# A helical minibinder against a cyanobacterial methyltransferase domain

The target, a methyltransferase domain from Cyanobacteriota: MTLTNPKTNLTASDSNLQQPSLDGQASNQASKPADHHPWTNYYQAVAGRPPRETLLTALNAFDADAKEVAESGPAAKFAVDLGCGNGRDTVELLRRNWLVLAIDGEAEAIAQLQQRQDLDSISLEASKEIPLEASLETRVQRFEALILPANVDLINASFCLPFCSPDQFSTMWNKIVTALKPGGRFCGHLFGDRDSWAVYPNRSHHMRSQIDQLLIPFKVELLDEEEHPGKTALGEEKHWHIYNIVAQRLA

The starting binder: DVKVQAIALFLSALDELGVNSEYRKIFLPWFIDSLKAEEYKKYKSVEEFVESKAEIAKEELKKLEK

Backbone model:
């Protein structure tokens, strides 16, 4: 389920809201269905869930770029957190002094992001020159109406793009590619054609050759294919087939 | 809605001008106030808005450094 899924939210997103270590969960949703709501996992709620590994890989690549030029990072970098859920990746970006546009199709996810208590502590740490109100912009917006700004350094899209319907996917992907500046990066996830959800007509999936085609405008920095059983945020058993991607846009 | 994009572009422009942290404390709040006042709506693009504001900051920097 999911955060942009018309039926629901059930998702939890896990991504949504309460994802375990494996991506699995999405990324973002209320109440996270998951049976065990967020409030029963007390110390996770207090400590926060960690950011996704694809995001950390992309951020490490930006750090390596800065080191090569022997430069002090000059201007603040600008990210779009697409399918941001309740903000697990958004807050990591903010802690690293990125400017963030956080977009999710679910109003409840955006409301949870805006109400995160750790934003207060981030405001005290990271906003000496740029206050939080100027560092974070949120938007409730669905993929079919997606409008992205130009000149973005990073687009993070963790476990959300497969919920774009197949007939809209190319348009959305082209918007992502166009929004990135040359040298900017995409990081996130797509589903392979053996994922259990590939049978649903409203979910996008890809053969490896299709992934390679999507990545033609990029220098691929990570393309990791994983396939294994696991559970959804709602506890259902499913077969996961996932591409983990970090890629830098070519000129 | 272009708030964070505009701030990123303006900060890049201040870096190109060599603005130190003392002057950033003057120019950045002024730019943020311009965003809150929605002055960007008078321009054809956020880039033109930011360029206009950066030019004003450049002229003010010359006065402050004389």
């Amino acid at each position: 389920m999911t955060l942009t899924n018309p039926k629901t939210n059930l998702t939890a997103s896990d991504s949504n809201l309460q994802q375990p270590s494996l991506d699995g969960q999405a990324s973002n949703q209320a109440s996270k269905p998951a049976d065990h709501h967020p409030w029963t996992n007390y110390y996770q709620a207090v400590a926060g869930r960690p950011p996704r590994e694809t995001l950390l890989t992309a951020l490490n690549a930006f750090d390596a770029d800065a080191k090569e030029v022997a430069e002090s990072g000059p201007a603040a970098k600008f990210a779009v957190d697409l399918g941001c859920g309740n903000g697990r990746d958004t807050v990591e970006l903010l802690r690293r002094n990125w400017l963030v546009l956080a977009i999710d199709g679910e109003a409840e996810a955006i409301a949870q992001l805006q109400q995160r208590q750790d934003l207060d502590s981030i405001s005290l740490e990271a906003s000496k020159e740029i206050p939080l109100e100027a560092s974070l912009e949120t938007r409730v917006q669905r993929f079919e109406a997606l409008i992205l700004p130009a000149n973005v350094d990073l687009i993070n899209a963790s476990f959300c793009l497969p919920f774009c319907s197949p007939d809209q996917f190319s348009t959305m992907w082209n918007k992502i590619v166009t929004a990135l500046k040359p040298g900017g990066r995409f990081c996130g996830h797509l589903f392979g054609d053996r994922d259990s959800w590939a049978v649903y007509p409203n979910r996008s999936h890809h053969m490896r050759s299709q992934i390679d085609q999507l990545l033609i405008p990029f220098k691929v920095e990570l393309l990791d294919e994983e396939e294994h059983p696991g559970k959804t945020a709602l506890g259902e058993e499913k077969h996961w087939h996932i591409y983990n991607i970090v890629a830098q846009r070519l000129a | 809605d272009v708030k964070v994009q505009a701030i990123a572009l303006f900060l890049s422009a201040l870096d190109e001008l060599g603005v130190n942290s003392e002057y950033r404390k003057i120019f950045l709040p002024w730019f943020i106030d311009s965003l809150k006042a929605e002055e960007y709506k008078k321009y054809k693009s956020v880039e033109e808005f930011v360029e206009s504001k950066a030019e004003i900051a450049k002229e003010e920097l010359k006065k402050l450094e004389k």

The site combines target strands (F78, L99, L101, E137), a helix (E133 to S135) and neighbouring loops. Binder helix 1 lies across the strands, while helix 2 meets target I130 to A134. The binder has 66 residues, so every higher residue number belongs to the target.

The structures and binding effects described here, however plausible, are computed predictions and not measurements. Each step makes substitutions in the baseline, the best design so far, and is ranked against it.

## The loop contacts and the binder's N-terminus

Step 1 combines D15N and L28K. Binder D15 rests against target P74 and A75, and L28 against I130. The variant ranks far lower, with no reliable placement on the target. Putting a charge beside the nonpolar I130 may be costly, but the loss of the aspartate could also matter.

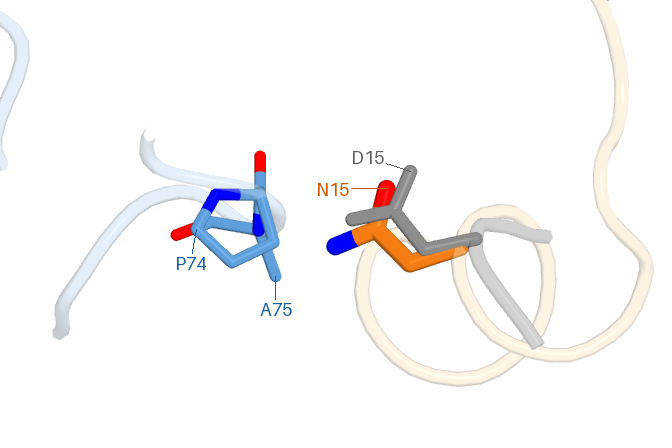
D15N, overlaid on the earlier pose near target P74 and A75, with the old side chain gray, the new one orange and target residues blue. Each close-up shows one of several predicted models, with close polar atoms joined by dashes; the discussion ignores those that don't recur across predictions.

Step 2 makes D1M and V2S. Binder D1 has no lasting contact, and V2 only grazes target E137. This design ranks higher and becomes the baseline. The M1 backbone hydrogen-bonds to target R139, while S2 hydrogen-bonds to E137 and touches P149. Either these contacts or the removal of an acid near E137 could explain the gain.

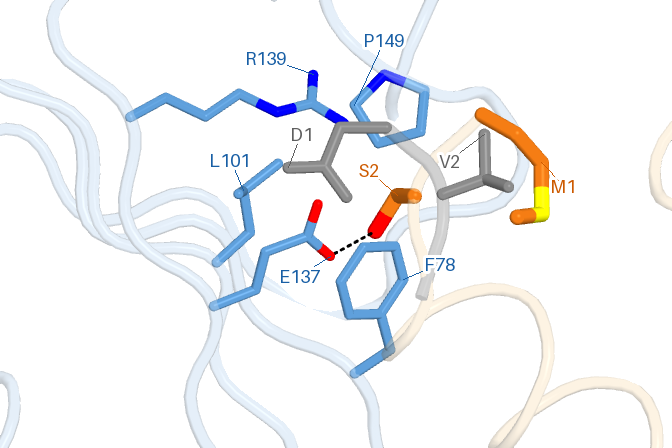
V2S and D1M beside target E137, R139 and P149.

Step 3 introduces S2K, K3D and V4A. All three original residues hydrogen-bond to target E137, K3 and V4 through their backbones, and V4 also nestles among F78, L101, S135 and L136. The result ranks far lower, and its binding position is uncertain. Alanine probably underfills the valine's space, though the charge changes may contribute.

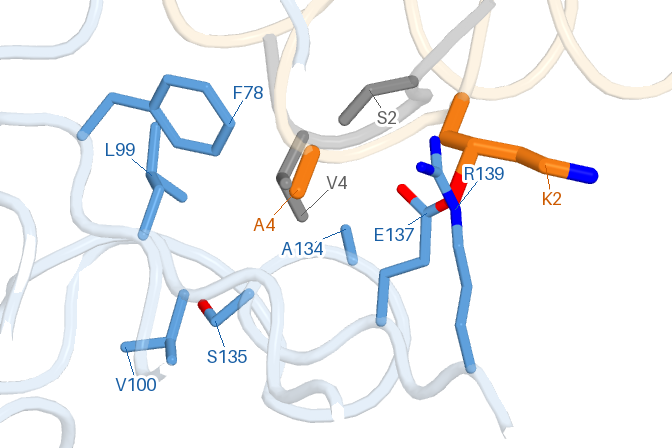
V4A and S2K with target F78, L99, E137 and R139.

Step 4 pairs S2V with N20K. Binder S2 contacts target E137 and P149, whereas N20 has no consistent partner. The ranking is about level, so the baseline stays. V2 lies against target F78, L101 and P149, binder R24 gains a salt bridge to E129, and M1 loses its bond to R139. The new contacts may offset the lost hydrogen bonds, and serine seems dispensable here.

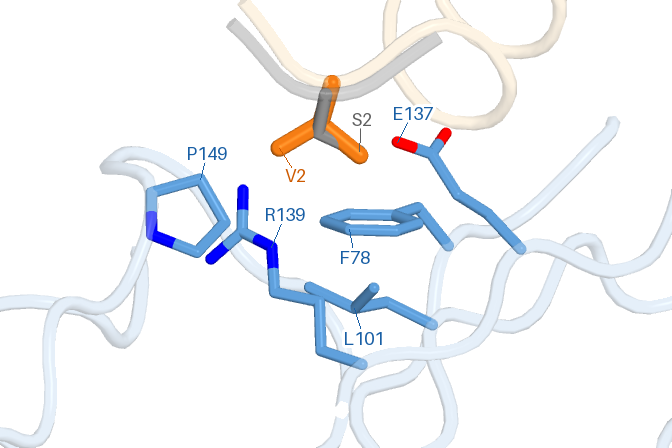
S2V among target F78, L101, E137 and P149.

## Helix 1 and the target strands

Step 5 brings V4N, Q5L and R24V. Binder V4 sits against target F78 and L101, Q5 touches F78 and P149 and bonds to the A150 backbone, and R24 brushes A75. Together they rank far lower. N4 hydrogen-bonds to the backbones of A134 and E137, L5 keeps the packing without the A150 bond, and V24 meets P74. Burying a polar amide beside F78 may cost more than its hydrogen bonds repay, although that substitution is not tested alone.

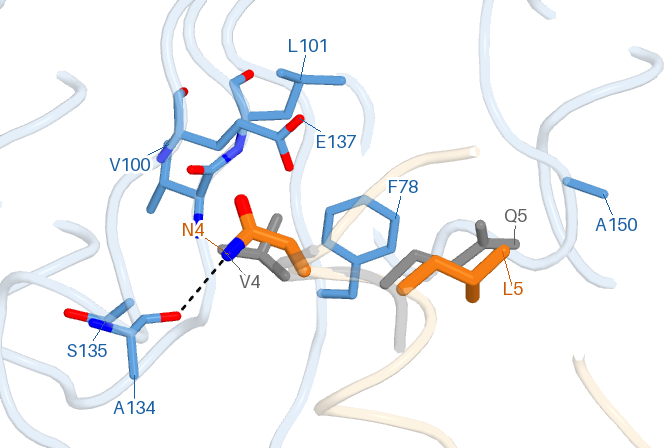
V4N and Q5L near target F78, A134, E137 and A150.

Step 6 tries S2G, Q5E and I7E. Binder S2 bonds to target E137, Q5 bonds to A150, and I7 leans on L99 and A134. The rank hardly moves, and the baseline is kept. The binder shifts, with E5 forming a salt bridge to R139 but approaching the like-charged E137. E7 still touches A134, and G2 makes little contact. Gains and losses appear to cancel.

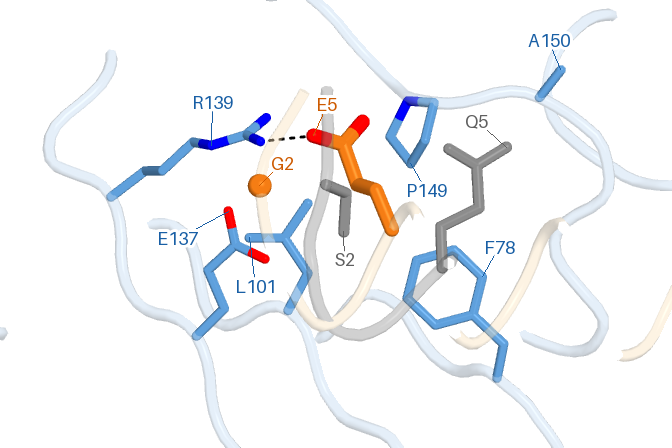
Q5E and S2G with target E137, R139 and P149.

In step 7, K3D and V4E replace two residues whose backbones bond to target E137, with V4 also contacting F78 and L101. The design ranks far lower. No dependable complex emerges, but the two acids would plausibly repel E137, and glutamate is poorly suited to the valine's hydrophobic surroundings.

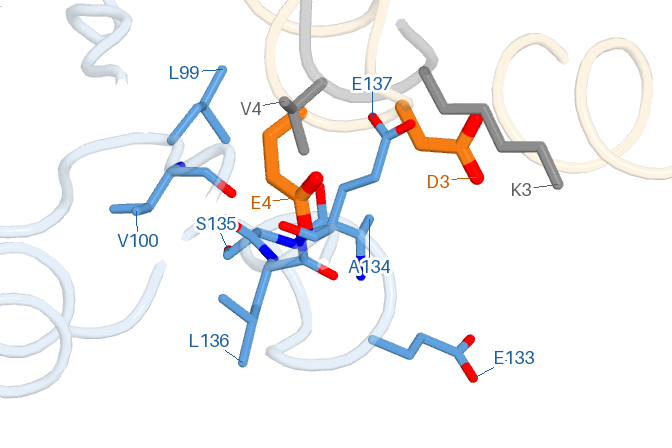
V4E and K3D, overlaid on the earlier pose, near target L99, S135 and E137.

Step 8 combines S2R, L11I and I32Q. Binder S2 meets target E137 and P149, L11 meets I130, and I32 meets A134. This combination ranks far lower. R2 forms a salt bridge with E137 but lies close to the positive R139, which loses its bond to M1. I11 and Q32 retain the old partners. Repulsion from R139 is one possible cause, and a poorer fit at position 11 or 32 is another.

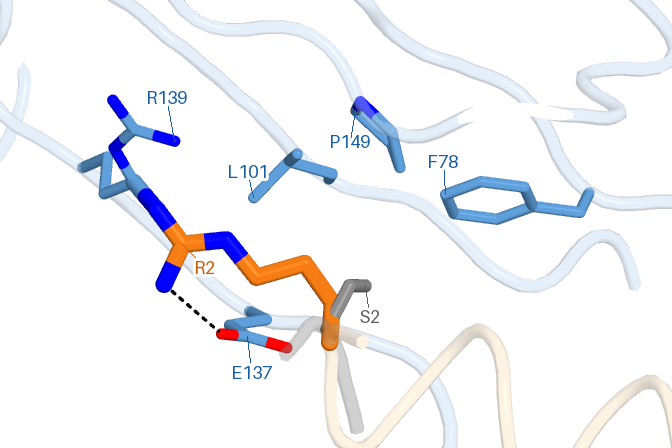
S2R beside target L101, E137 and R139.

Step 9 makes Q5L and I7K, where binder Q5 bonds to target A150 and I7 contacts L99 and A134. The pair ranks far lower, leaving the binder without a clear docking position. Leucine cannot make a side-chain hydrogen bond, and lysine may sit badly beside L99. Charge alone is an incomplete explanation, since step 6 tolerates glutamate at position 7.

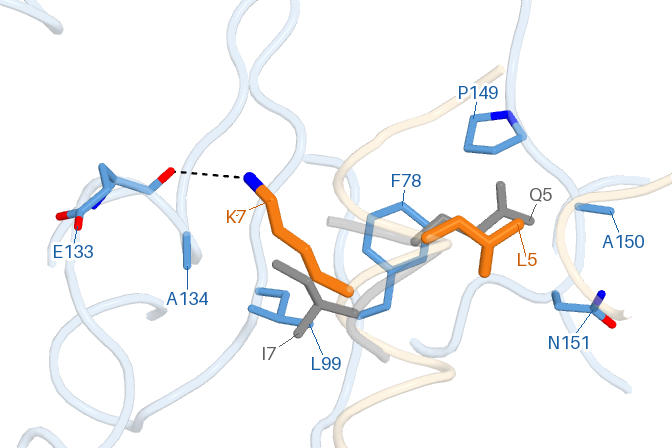
Q5L and I7K with target F78, L99, A134 and A150.

## Both helices and the surface from F78 to I130

Step 10 introduces Q5E, L11S and L28M. Binder Q5 contacts target F78, P149 and A150, and both leucines touch I130. The design ranks higher, and all three substitutions carry forward. E5 stays against F78 and P149 and hydrogen-bonds to N151. S11 bonds to the A76 backbone, M28 spans E129 and I130, and binder I7 now reaches I130 too. The likely benefit is new polar contacts with I130 still covered, though no single substitution can be credited.

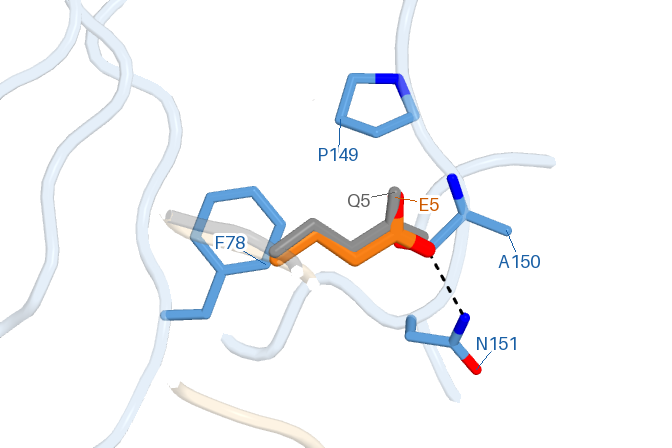
Q5E among target F78, P149, A150 and N151.

Step 11 tries V4M, E5Y and A8L. All three original residues touch target F78, and E5 also bonds to N151. The variant ranks far lower. M4 reaches V100, Y5 touches N151 without the hydrogen bond, and L8 spreads across A76 to F78 and L99. Binder S2 and K3 lose their bonds to E137, suggesting that the added bulk displaces the N-terminus.

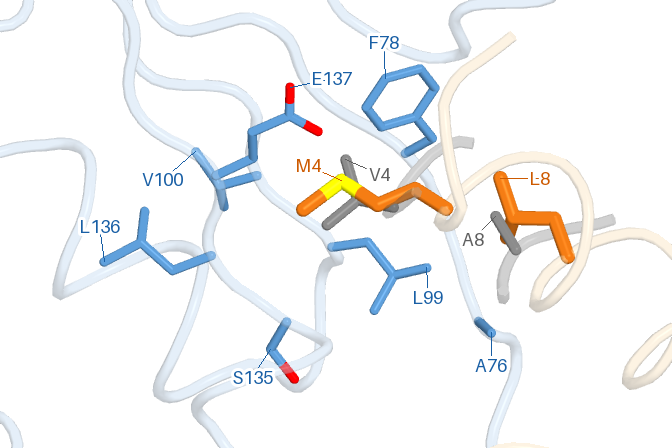
V4M and A8L against target A76, F78, L99 and E137.

Step 12 pairs I7W with R24I. Binder I7 lies among target L99, I130 and A134, while R24 in this baseline touches P74 and forms a salt bridge with E129. The ranking is far lower, and the binder cannot be placed reliably. Tryptophan may be too large for the space, and isoleucine cannot keep the salt bridge.

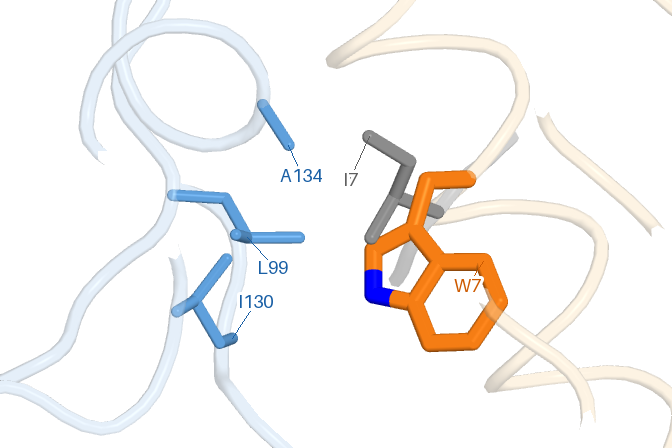
I7W with target L99, I130 and A134.

Step 13 makes S11R, D15S and I32V. Binder S11 bonds to target A76, D15 rests on G73 and A75, and I32 touches A134. These rank far lower. R11 gains a salt bridge to E129 and a bond to the N97 backbone, and V32 keeps A134. However, S15 has no stable contact, and binder V4 loses L101 and S135. The long arginine may gain its contacts at the expense of helix 1's seating.

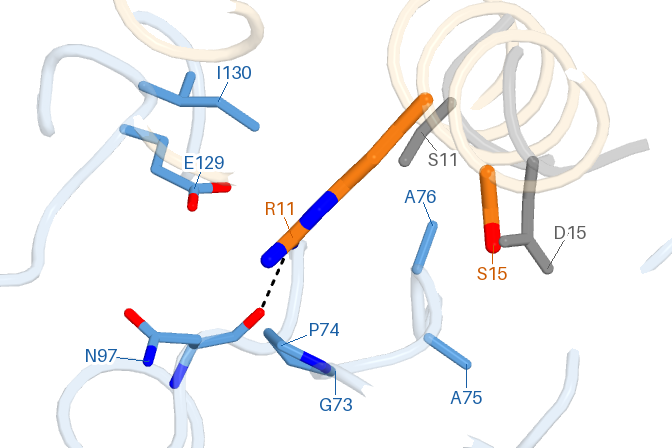
S11R and D15S near target A75, A76, N97 and E129.

Step 14 brings A8S, V19L and F31S. Binder A8 touches target F78, while V19 and F31 have no regular target partners. The design ranks far lower. S8 still meets F78, and L19 and S31 remain out of contact, so these contacts explain little. Binder S2 does lose E137 and P149, and removing the large F31 might disturb the binder's own fold.

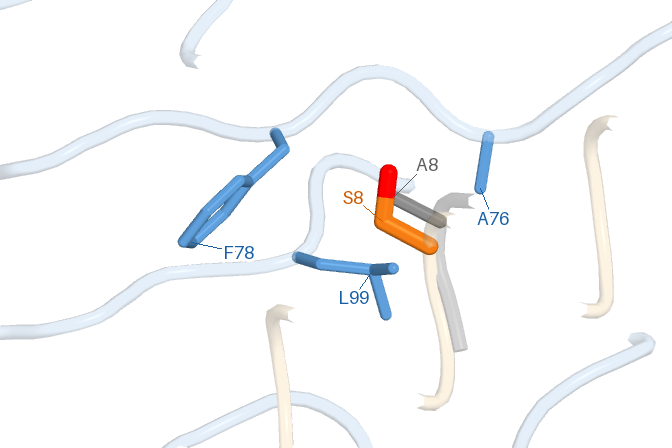
A8S beside target A76, F78 and L99.

## The target loop around A76

Step 15 combines A8K and S11E, replacing the alanine on target F78 and the serine bonded to A76. It ranks far lower than the baseline. Both new residues bond to the A76 backbone, and K8 forms a salt bridge with D153. Yet E11 sits near the like-charged E129, and binder D15 loses G73 and A75. Repulsion and crowding probably outweigh the added bonds.

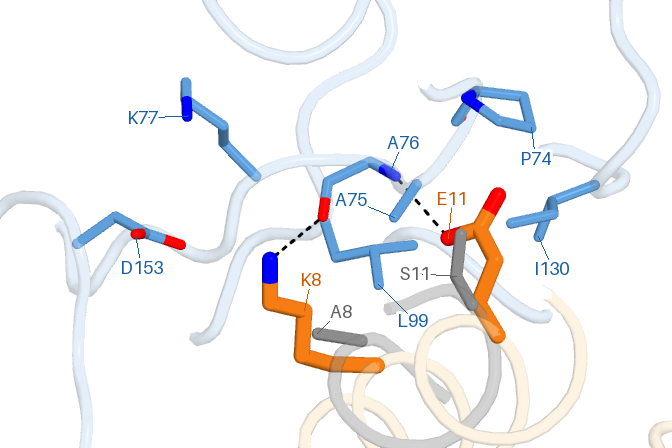
A8K and S11E with target A75, A76 and D153.

Step 16 tries S11D, R24L and M28L. Binder S11 bonds to target A76, R24 pairs with E129, and M28 contacts E129 and I130. The variant ranks lower. D11 bonds to the A75 and A76 backbones, L24 touches A75 and I130, and L28 only skims the target. Losing the salt bridge, the methionine's packing and E5's bond to N151 may together explain the drop.

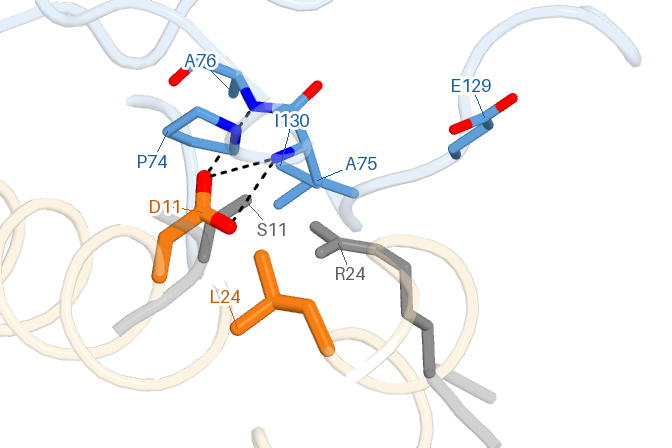
S11D and R24L near target A75, A76, E129 and I130.

## The whole interface

The best design comes from step 10. It carries D1M, V2S, Q5E, L11S and L28M, and ranks far higher than the start.

Its sequence: MSKVEAIALFSSALDELGVNSEYRKIFMPWFIDSLKAEEYKKYKSVEEFVESKAEIAKEELKKLEK

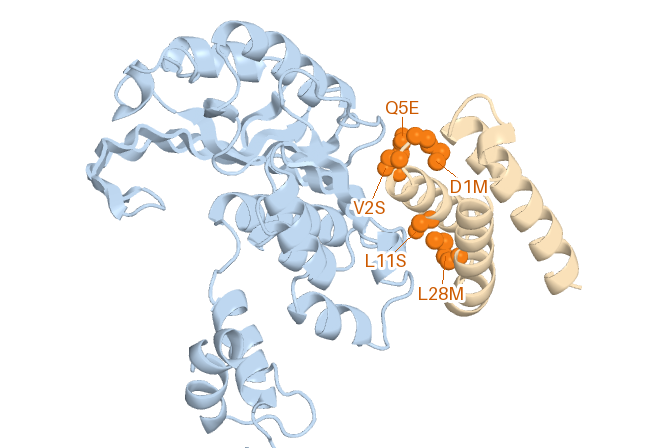
The final complex, with the target pale blue, the binder pale orange and side chains that differ from the start as orange spheres.

Every step changes several residues, so preferences at single positions remain inferences. At the centre, the predictions favor compact nonpolar side chains on binder helix 1: V4 against target F78, L99 and L101, A8 on F78, and I7 among L99, I130 and A134.

Around that centre they favor polar contacts. The binder backbone at positions 3 and 4 bonds to target E137, glutamate at 5 bonds to N151, and a small serine at 11 bonds to A76. D15 stays against the same loop, and position 2 accepts serine, valine or glycine. On helix 2, the favored arrangement has R24 paired with target E129, M28 over I130 and I32 on A134.

The predictions argue against long basic residues at binder position 2, aspartate at 3, and changes of size or polarity at 4 and 8. Designs also rank lower with leucine or tyrosine at 5, lysine or tryptophan at 7, a charge at 11, or a nonpolar residue at 24. An extra salt bridge is not enough to raise the rank when the existing contacts of helix 1 are disturbed.